# A nanobody against isoleucine–tRNA ligase

The surface this nanobody covers on isoleucine–tRNA ligase from Eubacteriales combines a helical face, rich in charged side chains, with the exposed edge of a neighboring strand.

Target sequence: MVLGPEDVLVSTGKADGFVAATDNDTIVVLDTKLTPELIDEGFVRELISKVQTMRKEAGFEVSDHIALSYDGSAKIEEIFSRFGDEILSETLGETLTKGAVGYTKDWDVNKESVTLGVEKR

Starting nanobody: QVQLQESGGGLVQPGGSLRLSCAASGDISSFYSSGWYRQSPGKQRELVATITRGGIIIHVYSVKGRFTISRENAKNAWYLQMNSLKPEDTGVYYCHAYISRESESWGQGTQVTVSS

Predicted complex (target, then binder):
């Protein structure tokens, strides 16, 4: 459906989980409502990102495999239990252990506290 | 909907072994994870070990090298072999599964007591 200039009320605001903005003749509307699936994917991507950062900080080579470990909230444990396959695959992890060891670091991942640990294998 | 039932708990001396079994009422091959939690008196329930759908094993550090988790999809069952048992392993052991992205199931629990 194509709208003409006279069919458009120009305003910016937030309604029912949507954010709208305009630039000349273009209106962009974003759905800001988070589904459980989007929330879970956000945790997975953040955890992968943090592990990749820690690999670099610990001086590991790009091709090194690791033992990954964690301590965290019930939500963090759920994410590792449901999506551990993806997290290990993306980080070259061989094992996953609850109980952070090795090179460890505390993180805030989507408002959940987590301590991650990496060890070169 | 999916029901889980533990078996194999009991009383054992330190250094001894037990094997726990979890039987599921339906097909487990698509579960996101299948595992074991335990609860000691006065403590919160904690992860012991779990297997993801892709076969990744997650275990708590304190059981590393002593406990082995395994899964038999054809029998809709998974197991926890517990060796070199210590008094701190005493508690109620629950089998657990993340069945889908949004659902999970718990067993009723089986008592494990490690005492002289």
């Amino acid at each position: 459906m194509v709208l003409g200039p006279e069919d458009v009320l120009v305003s910016t605001g937030k309604a029912d989980g949507f954010v709208a903005a305009t630039d000349n003749d273009t209106i962009v509307v974003l759905d800001t409502k988070l589904t459980p699936e989007l929330i879970d994917e956000g945790f997975v991507r953040e955890l992968i990102s943090k592990v990749q950062t820690m690999r670099k900080e610990a001086g590991f080579e790009v091709s090194d495999h690791i033992a990954l470990s964690y301590d965290g909230s019930a939500k963090i444990e759920e994410i590792f239990s449901r999506f551990g396959d993806e997290i290990l695959s993306e980080t070259l992890g061989e094992t996953l252990t609850k109980g952070a060891v090795g090179y460890t670091k505390d993180w805030d991942v989507n408002k959940e506290s987590v301590t991650l640990g990496v060890e070169k294998r | 909907q999916v029901q889980l039932q533990e078996s194999g708990g009991g009383l054992v001396q330190p250094g001894g072994s037990l094997r726990l079994s979890c039987a599921a009422s339906g097909d487990i091959s698509s579960f996101y994870s299948s595992g074991w939690y335990r609860q000691s008196p006065g403590k919160q329930r904690e992860l012991v070990a779990t297997i993801t759908r892709g076969g990744i094993i997650i275990h708590v550090y304190s059981v590393k090298g002593r406990f082995t988790i395994s899964r038999e999809n054809a029998k809709n069952a998974w197991y926890l072999q517990m060796n070199s048992l210590k008094p701190e392993d005493t508690g109620v052991y629950y089998c657990h599964a993340y069945i889908s992205r949004e659902s999970e199931s718990w067993g009723q629990g089986t008592q494990v007591t490690v005492s002289s």

Numbering runs sequentially along each chain, without an antibody scheme. All structures and all gains, losses and ties are computed, not measured. Each trial modifies the template, the best design so far.

## Trial 1: Arg101His

Binder Arg101, in CDR3, rests against target Glu37 and Phe83, and its backbone hydrogen-bonds to Arg82. The histidine variant is predicted to be a stronger binder and becomes the template. His101 keeps those contacts and adds target Asp40, suggesting that a compact ring fits this acidic patch better than a long, flexible chain.

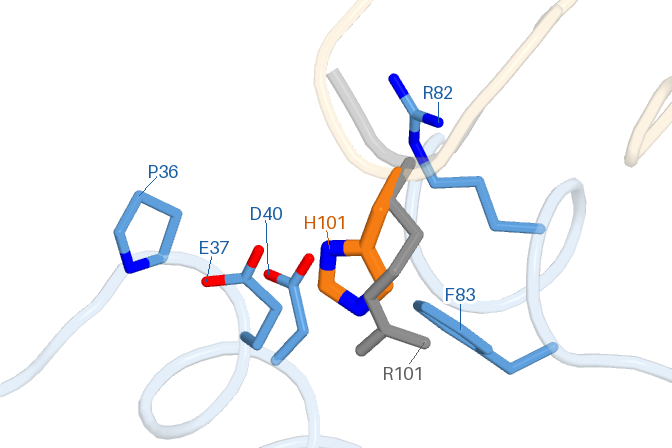
Arg101His beside target Glu37, Asp40, Arg82 and Phe83, with the old side chain gray, the new one orange and target residues blue. The close-ups each come from a single predicted structure, whose polar contacts are dashed; only those that persist from model to model count as bonds in the text.

## Trial 2: His59Ile + Tyr98Glu

Binder His59, in CDR2, pairs backbone to backbone with target Lys98, while Tyr98 in CDR3 lies against target Glu78, Ser81 and Arg82. Together the substitutions appear unfavorable to predicted binding. Ile59 extends the pairing to Leu96. Glu98 forms a salt bridge with Arg82 but sits near the like-charged Glu78, and binder Tyr32 and His101 lose Phe83. Repulsion and lost packing may outweigh the gains.

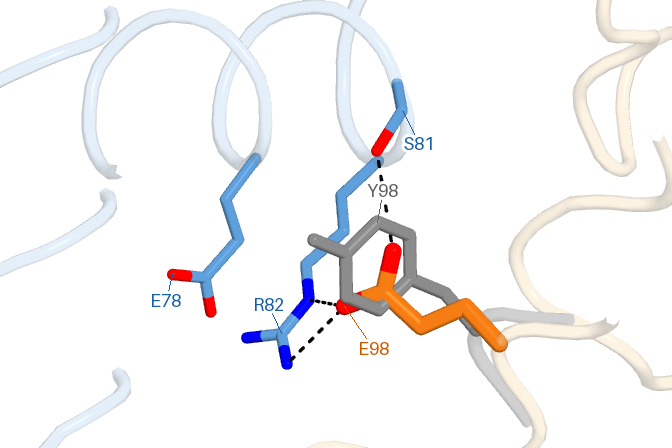
Tyr98Glu with target Glu78, Ser81 and Arg82.

## Trial 3: Ile58Leu

Binder Ile58, in CDR2, touches target Leu96. The leucine variant is predicted to bind about as well, so the template stands. Leu58 also reaches Tyr70 and Thr97, but this wider contact brings no evident benefit.

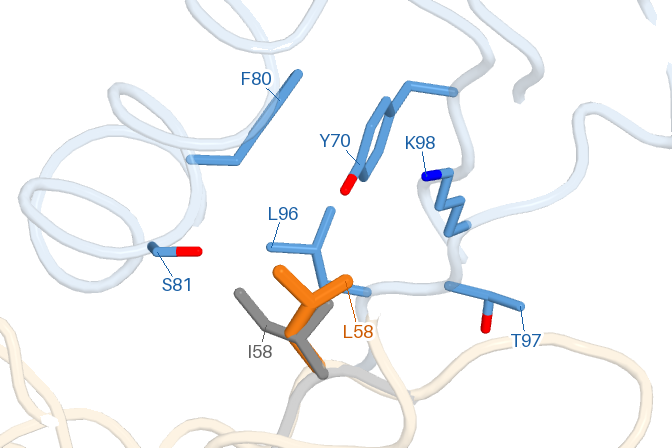
Ile58Leu among target Tyr70, Leu96, Thr97 and Lys98.

## Trial 4: Thr52Asn + Ile56Tyr + Ile58Ser

In CDR2, Thr52 hydrogen-bonds to target Asp85, Ile56 leans on Asp85 and Leu88, and Ile58 meets Leu96. For the triple variant, predicted association is strongly disfavored relative to the template. No reliable binding mode emerges. Replacing aliphatic side chains with a bulky ring and a small hydroxyl could spoil the fit against the leucines, though no single substitution can be blamed.

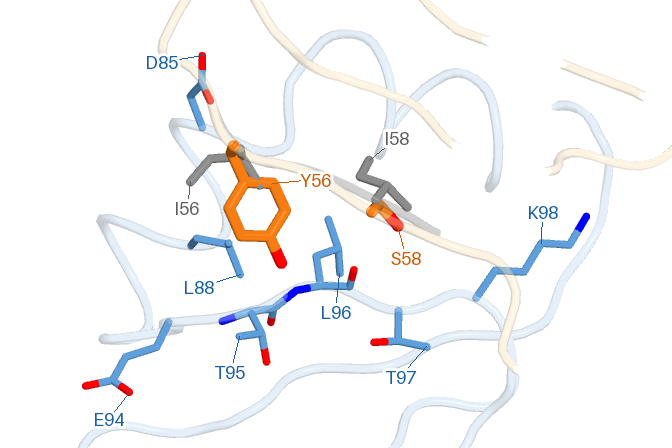
Ile56Tyr and Ile58Ser laid onto the earlier design's pose, near target Asp85, Leu88 and Leu96.

## Trial 5: Ser100Asn

Binder Ser100, in CDR3, hydrogen-bonds through its backbone to target Arg82. With asparagine, the binder is expected to hold the target just as firmly, and serine stays. The bond persists, probably because it does not involve the side chain.

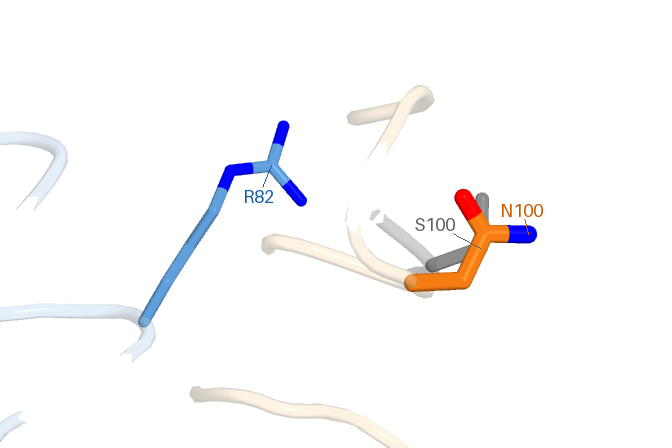
Ser100Asn next to target Arg82.

## Trial 6: Tyr98Arg + Glu102Ser

Binder Tyr98 covers target Glu78, Ser81 and Arg82, and Glu102 in CDR3 sits near the similarly charged Glu37. This pair gives a much weaker predicted binder than the template. The complex cannot be placed with confidence. Any relief of repulsion at Glu37 may be outweighed by losing the ring and putting a positive charge beside Arg82.

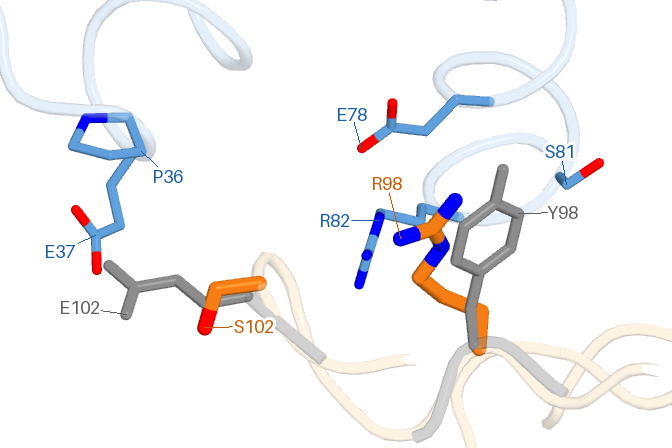
Tyr98Arg and Glu102Ser laid onto the earlier design's pose, near target Glu37, Glu78 and Arg82.

## Trial 7: Gly54Lys + Ile57Tyr

In CDR2, the Gly54 backbone hydrogen-bonds to target Asp85, and Ile57 only grazes Leu96. Placed in the template, these substitutions seem highly unfavorable to predicted binding. Lys54 keeps the bond and lies against Asp85, while Tyr57 remains peripheral. The contacts do not explain the drop; perhaps the turn needs glycine's conformational freedom.

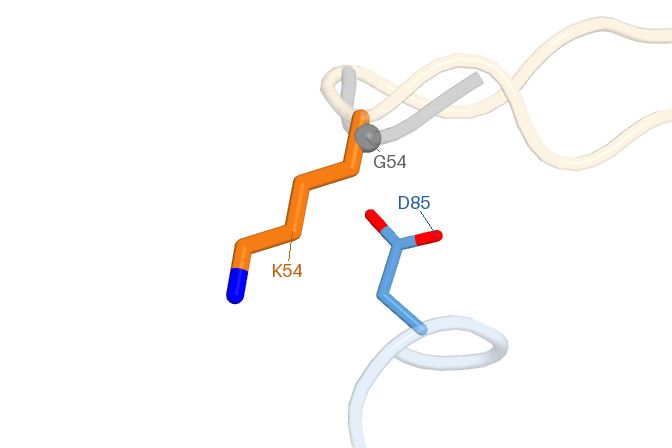
Gly54Lys beside target Asp85.

## Trial 8: Tyr98Glu

Here the binder's Tyr98, lying across target Glu78, Ser81 and Arg82, changes alone. The variant is predicted to bind far worse. Glu98 again makes a salt bridge to Arg82 but gives up packing on Glu78 and Ser81, and binder Leu47 loses Glu77. An ion pair apparently cannot replace the ring's broad coverage. The milder loss in trial 2 hints that His59Ile partly compensated.

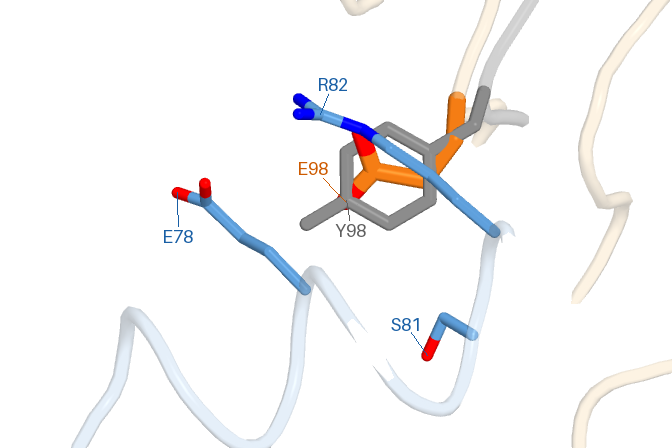
Tyr98Glu against target Glu78, Ser81 and Arg82.

## Trial 9: Tyr32Met + Thr52Trp

Binder Tyr32, in CDR1, sits against target Arg82 and Phe83, and Thr52 bonds to Asp85. Computed association of this variant is heavily disfavored relative to the template. Its position on the target is uncertain. Losing the aromatic contact, crowding the helix with tryptophan, or both could be responsible.

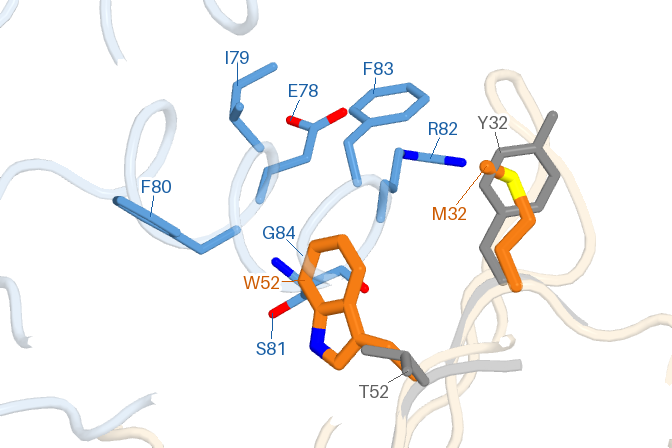
Thr52Trp and Tyr32Met laid onto the earlier design's pose, near target Ser81, Arg82 and Phe83.

## Trial 10: Tyr98Met

Methionine replaces the binder ring that spans target Glu78, Ser81 and Arg82. With it, the binder is predicted to hold the target much less firmly. No dependable pose is found. Since a neutral replacement fares badly, as the charged ones do, tyrosine's flat shape or hydroxyl probably matters.

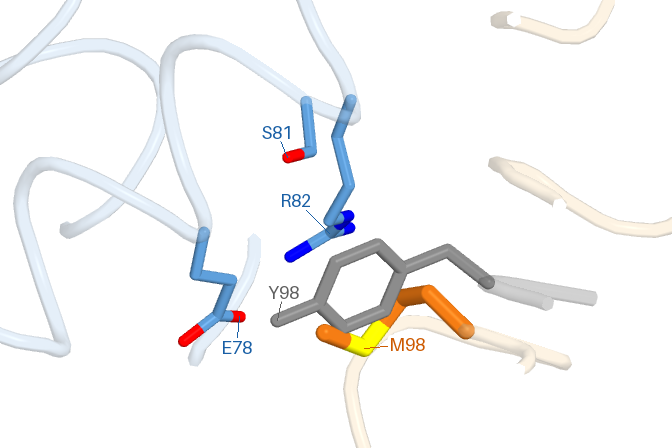
Tyr98Met near target Glu78, Ser81 and Arg82.

## Trial 11: Ile56Val + Ile57Thr

Binder Ile56 contacts target Asp85 and Leu88, while Ile57 skims Leu96. The double variant is a stronger predicted binder and becomes the template. Val56 keeps its partners and adds Leu96, Thr57 stays marginal, and the backbone of binder Ser103 gains a hydrogen bond to Arg82. The smaller valine may let the loop settle, or threonine may better suit an outlying position; their contributions are not separated.

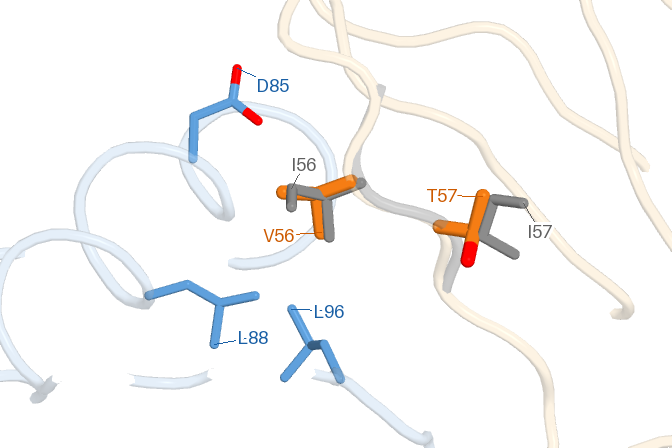
Ile56Val and Ile57Thr with target Asp85, Leu88 and Leu96.

## Trial 12: Thr50Asn + Thr52Ala + Ile58Leu

In CDR2, Thr50 scarcely reaches target Ser81, Thr52 bonds to Asp85, and Ile58 now contacts Tyr70, Phe80 and Leu96. The combination appears favorable to predicted binding and is carried forward.

Asn50 packs against Ser81 and hydrogen-bonds to its backbone, while Leu58 adds Thr97 and Lys98. Ala52 gives up the bond to Asp85, but the backbones of binder Gly55 and Val56 now engage that residue. Val56 trades Leu96 for Gly84, and binder Ser33 eases off Ser81. A smaller residue 52 may let the loop close around Asp85. Leucine alone was neutral in an earlier template, so the gain probably involves the other substitutions.

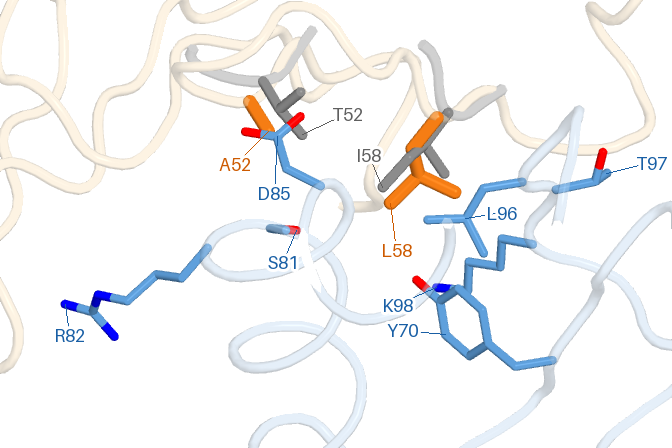
Ile58Leu and Thr52Ala with target Tyr70, Ser81, Asp85 and Leu96.

## Trial 13: Ser33Thr

Binder Ser33, in CDR1, makes only glancing contact with target Ser81 and Arg82. The threonine variant is predicted to bind far worse. It yields no trustworthy pose. Such slight contacts do not explain this, although an extra methyl might crowd the helix or neighboring binder residues.

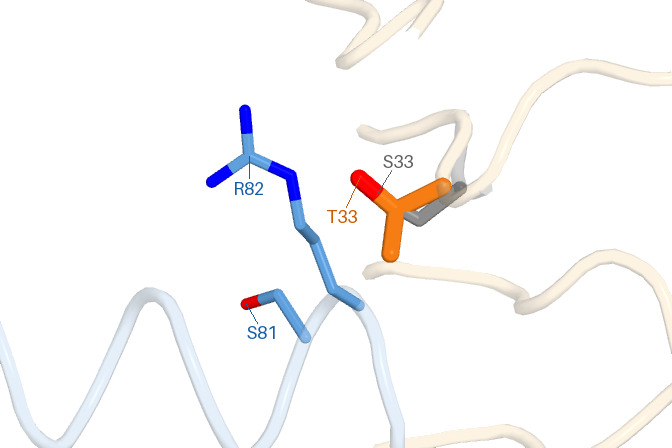
Ser33Thr laid onto the earlier design's pose, beside target Ser81 and Arg82.

## Trial 14: Val56Tyr + Tyr98Asp

Binder Val56 nestles against target Gly84, Asp85 and Leu88, with a backbone bond to Asp85; Tyr98 covers Glu78, Ser81 and Arg82. Predicted association is strongly disfavored relative to the template. The binding mode is unresolved. Losing Tyr98 could suffice, judging by earlier trials, so the cost of tyrosine at 56 remains unclear.

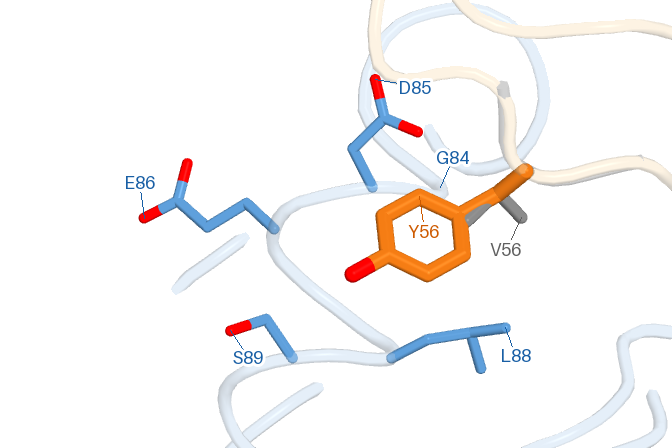
Val56Tyr laid onto the earlier design's pose, near target Gly84, Asp85 and Leu88.

## Trial 15: Ser100Glu

Binder Ser100 still offers its backbone to target Arg82. With glutamate, the binder is expected to hold on about as firmly, and the template is unchanged. Glu100 makes no persistent target contact, suggesting that this position contributes little.

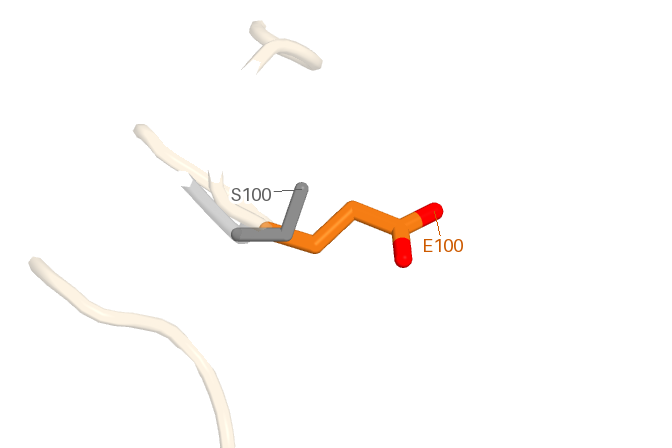
Ser100Glu, with no target residue close enough to be drawn.

## Trial 16: Leu58Val

Binder Leu58 contacts target Tyr70, Phe80, Leu96, Thr97 and Lys98. Valine gives a weaker predicted binder than the template. Val58 no longer reaches Phe80 or Lys98, binder His59 loses its pairing with Leu96, and His101 loses packing on Asp40. Although binder Tyr37 gains a hydrogen bond to Glu77, the shorter side chain probably underfills the hydrophobic patch.

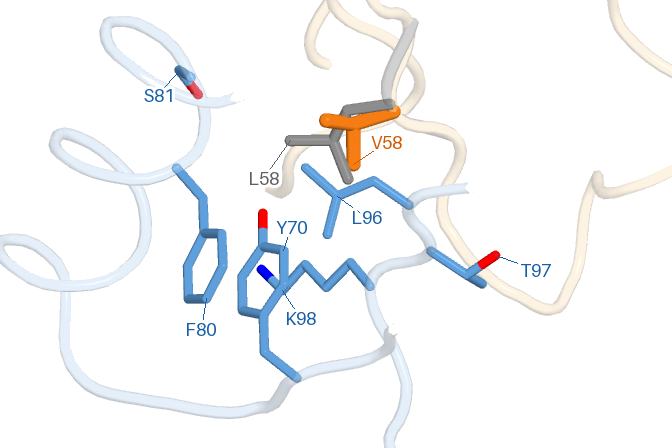
Leu58Val among target Tyr70, Phe80, Leu96 and Lys98.

## The final design

The best design comes from trial 12 and carries Thr50Asn + Thr52Ala + Ile56Val + Ile57Thr + Ile58Leu + Arg101His. It is predicted to bind far better than the starting nanobody, with a confidently modelled interface.

Final sequence: QVQLQESGGGLVQPGGSLRLSCAASGDISSFYSSGWYRQSPGKQRELVANIARGGVTLHVYSVKGRFTISRENAKNAWYLQMNSLKPEDTGVYYCHAYISHESESWGQGTQVTVSS

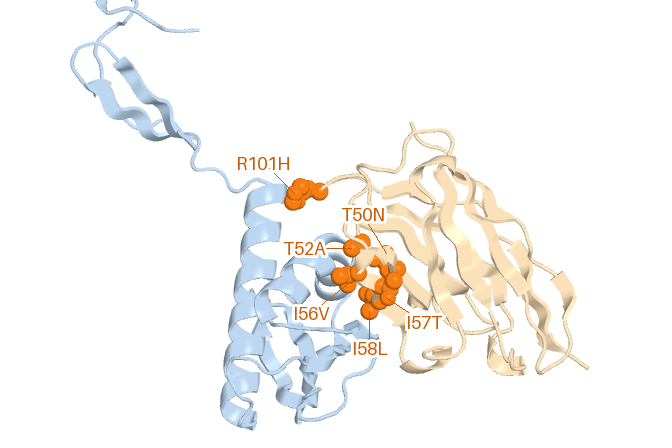
The final complex, with the target pale blue, the binder pale orange and side chains that differ from the start as orange spheres.

## What this target wants

Along the target's strand, the predictions favor backbone pairing: binder His59 with Leu96 and Lys98, and framework Tyr61 with Lys98. Beside these, binder position 58 prefers an aliphatic side chain long enough to reach target Phe80, either leucine or isoleucine.

On the helical face, they favor tyrosine at binder position 98 over target Glu78, Ser81 and Arg82, and histidine at 101 against Glu37, Asp40 and Phe83. Binder Tyr32, never changed alone, also covers Arg82 and Phe83. Target Asp85 is met by the backbone of a compact CDR2 turn, with Gly54, Gly55 and Val56. Asn50 and Ala52 are favored as part of a combination, while position 100 tolerates different polar residues.

The predictions argue against replacing Tyr98, even to gain a salt bridge, against shortening residue 58, and against threonine at 33. Bulky residues at 52, 54, 56 and 57 also deserve caution, though each was tried only alongside other substitutions.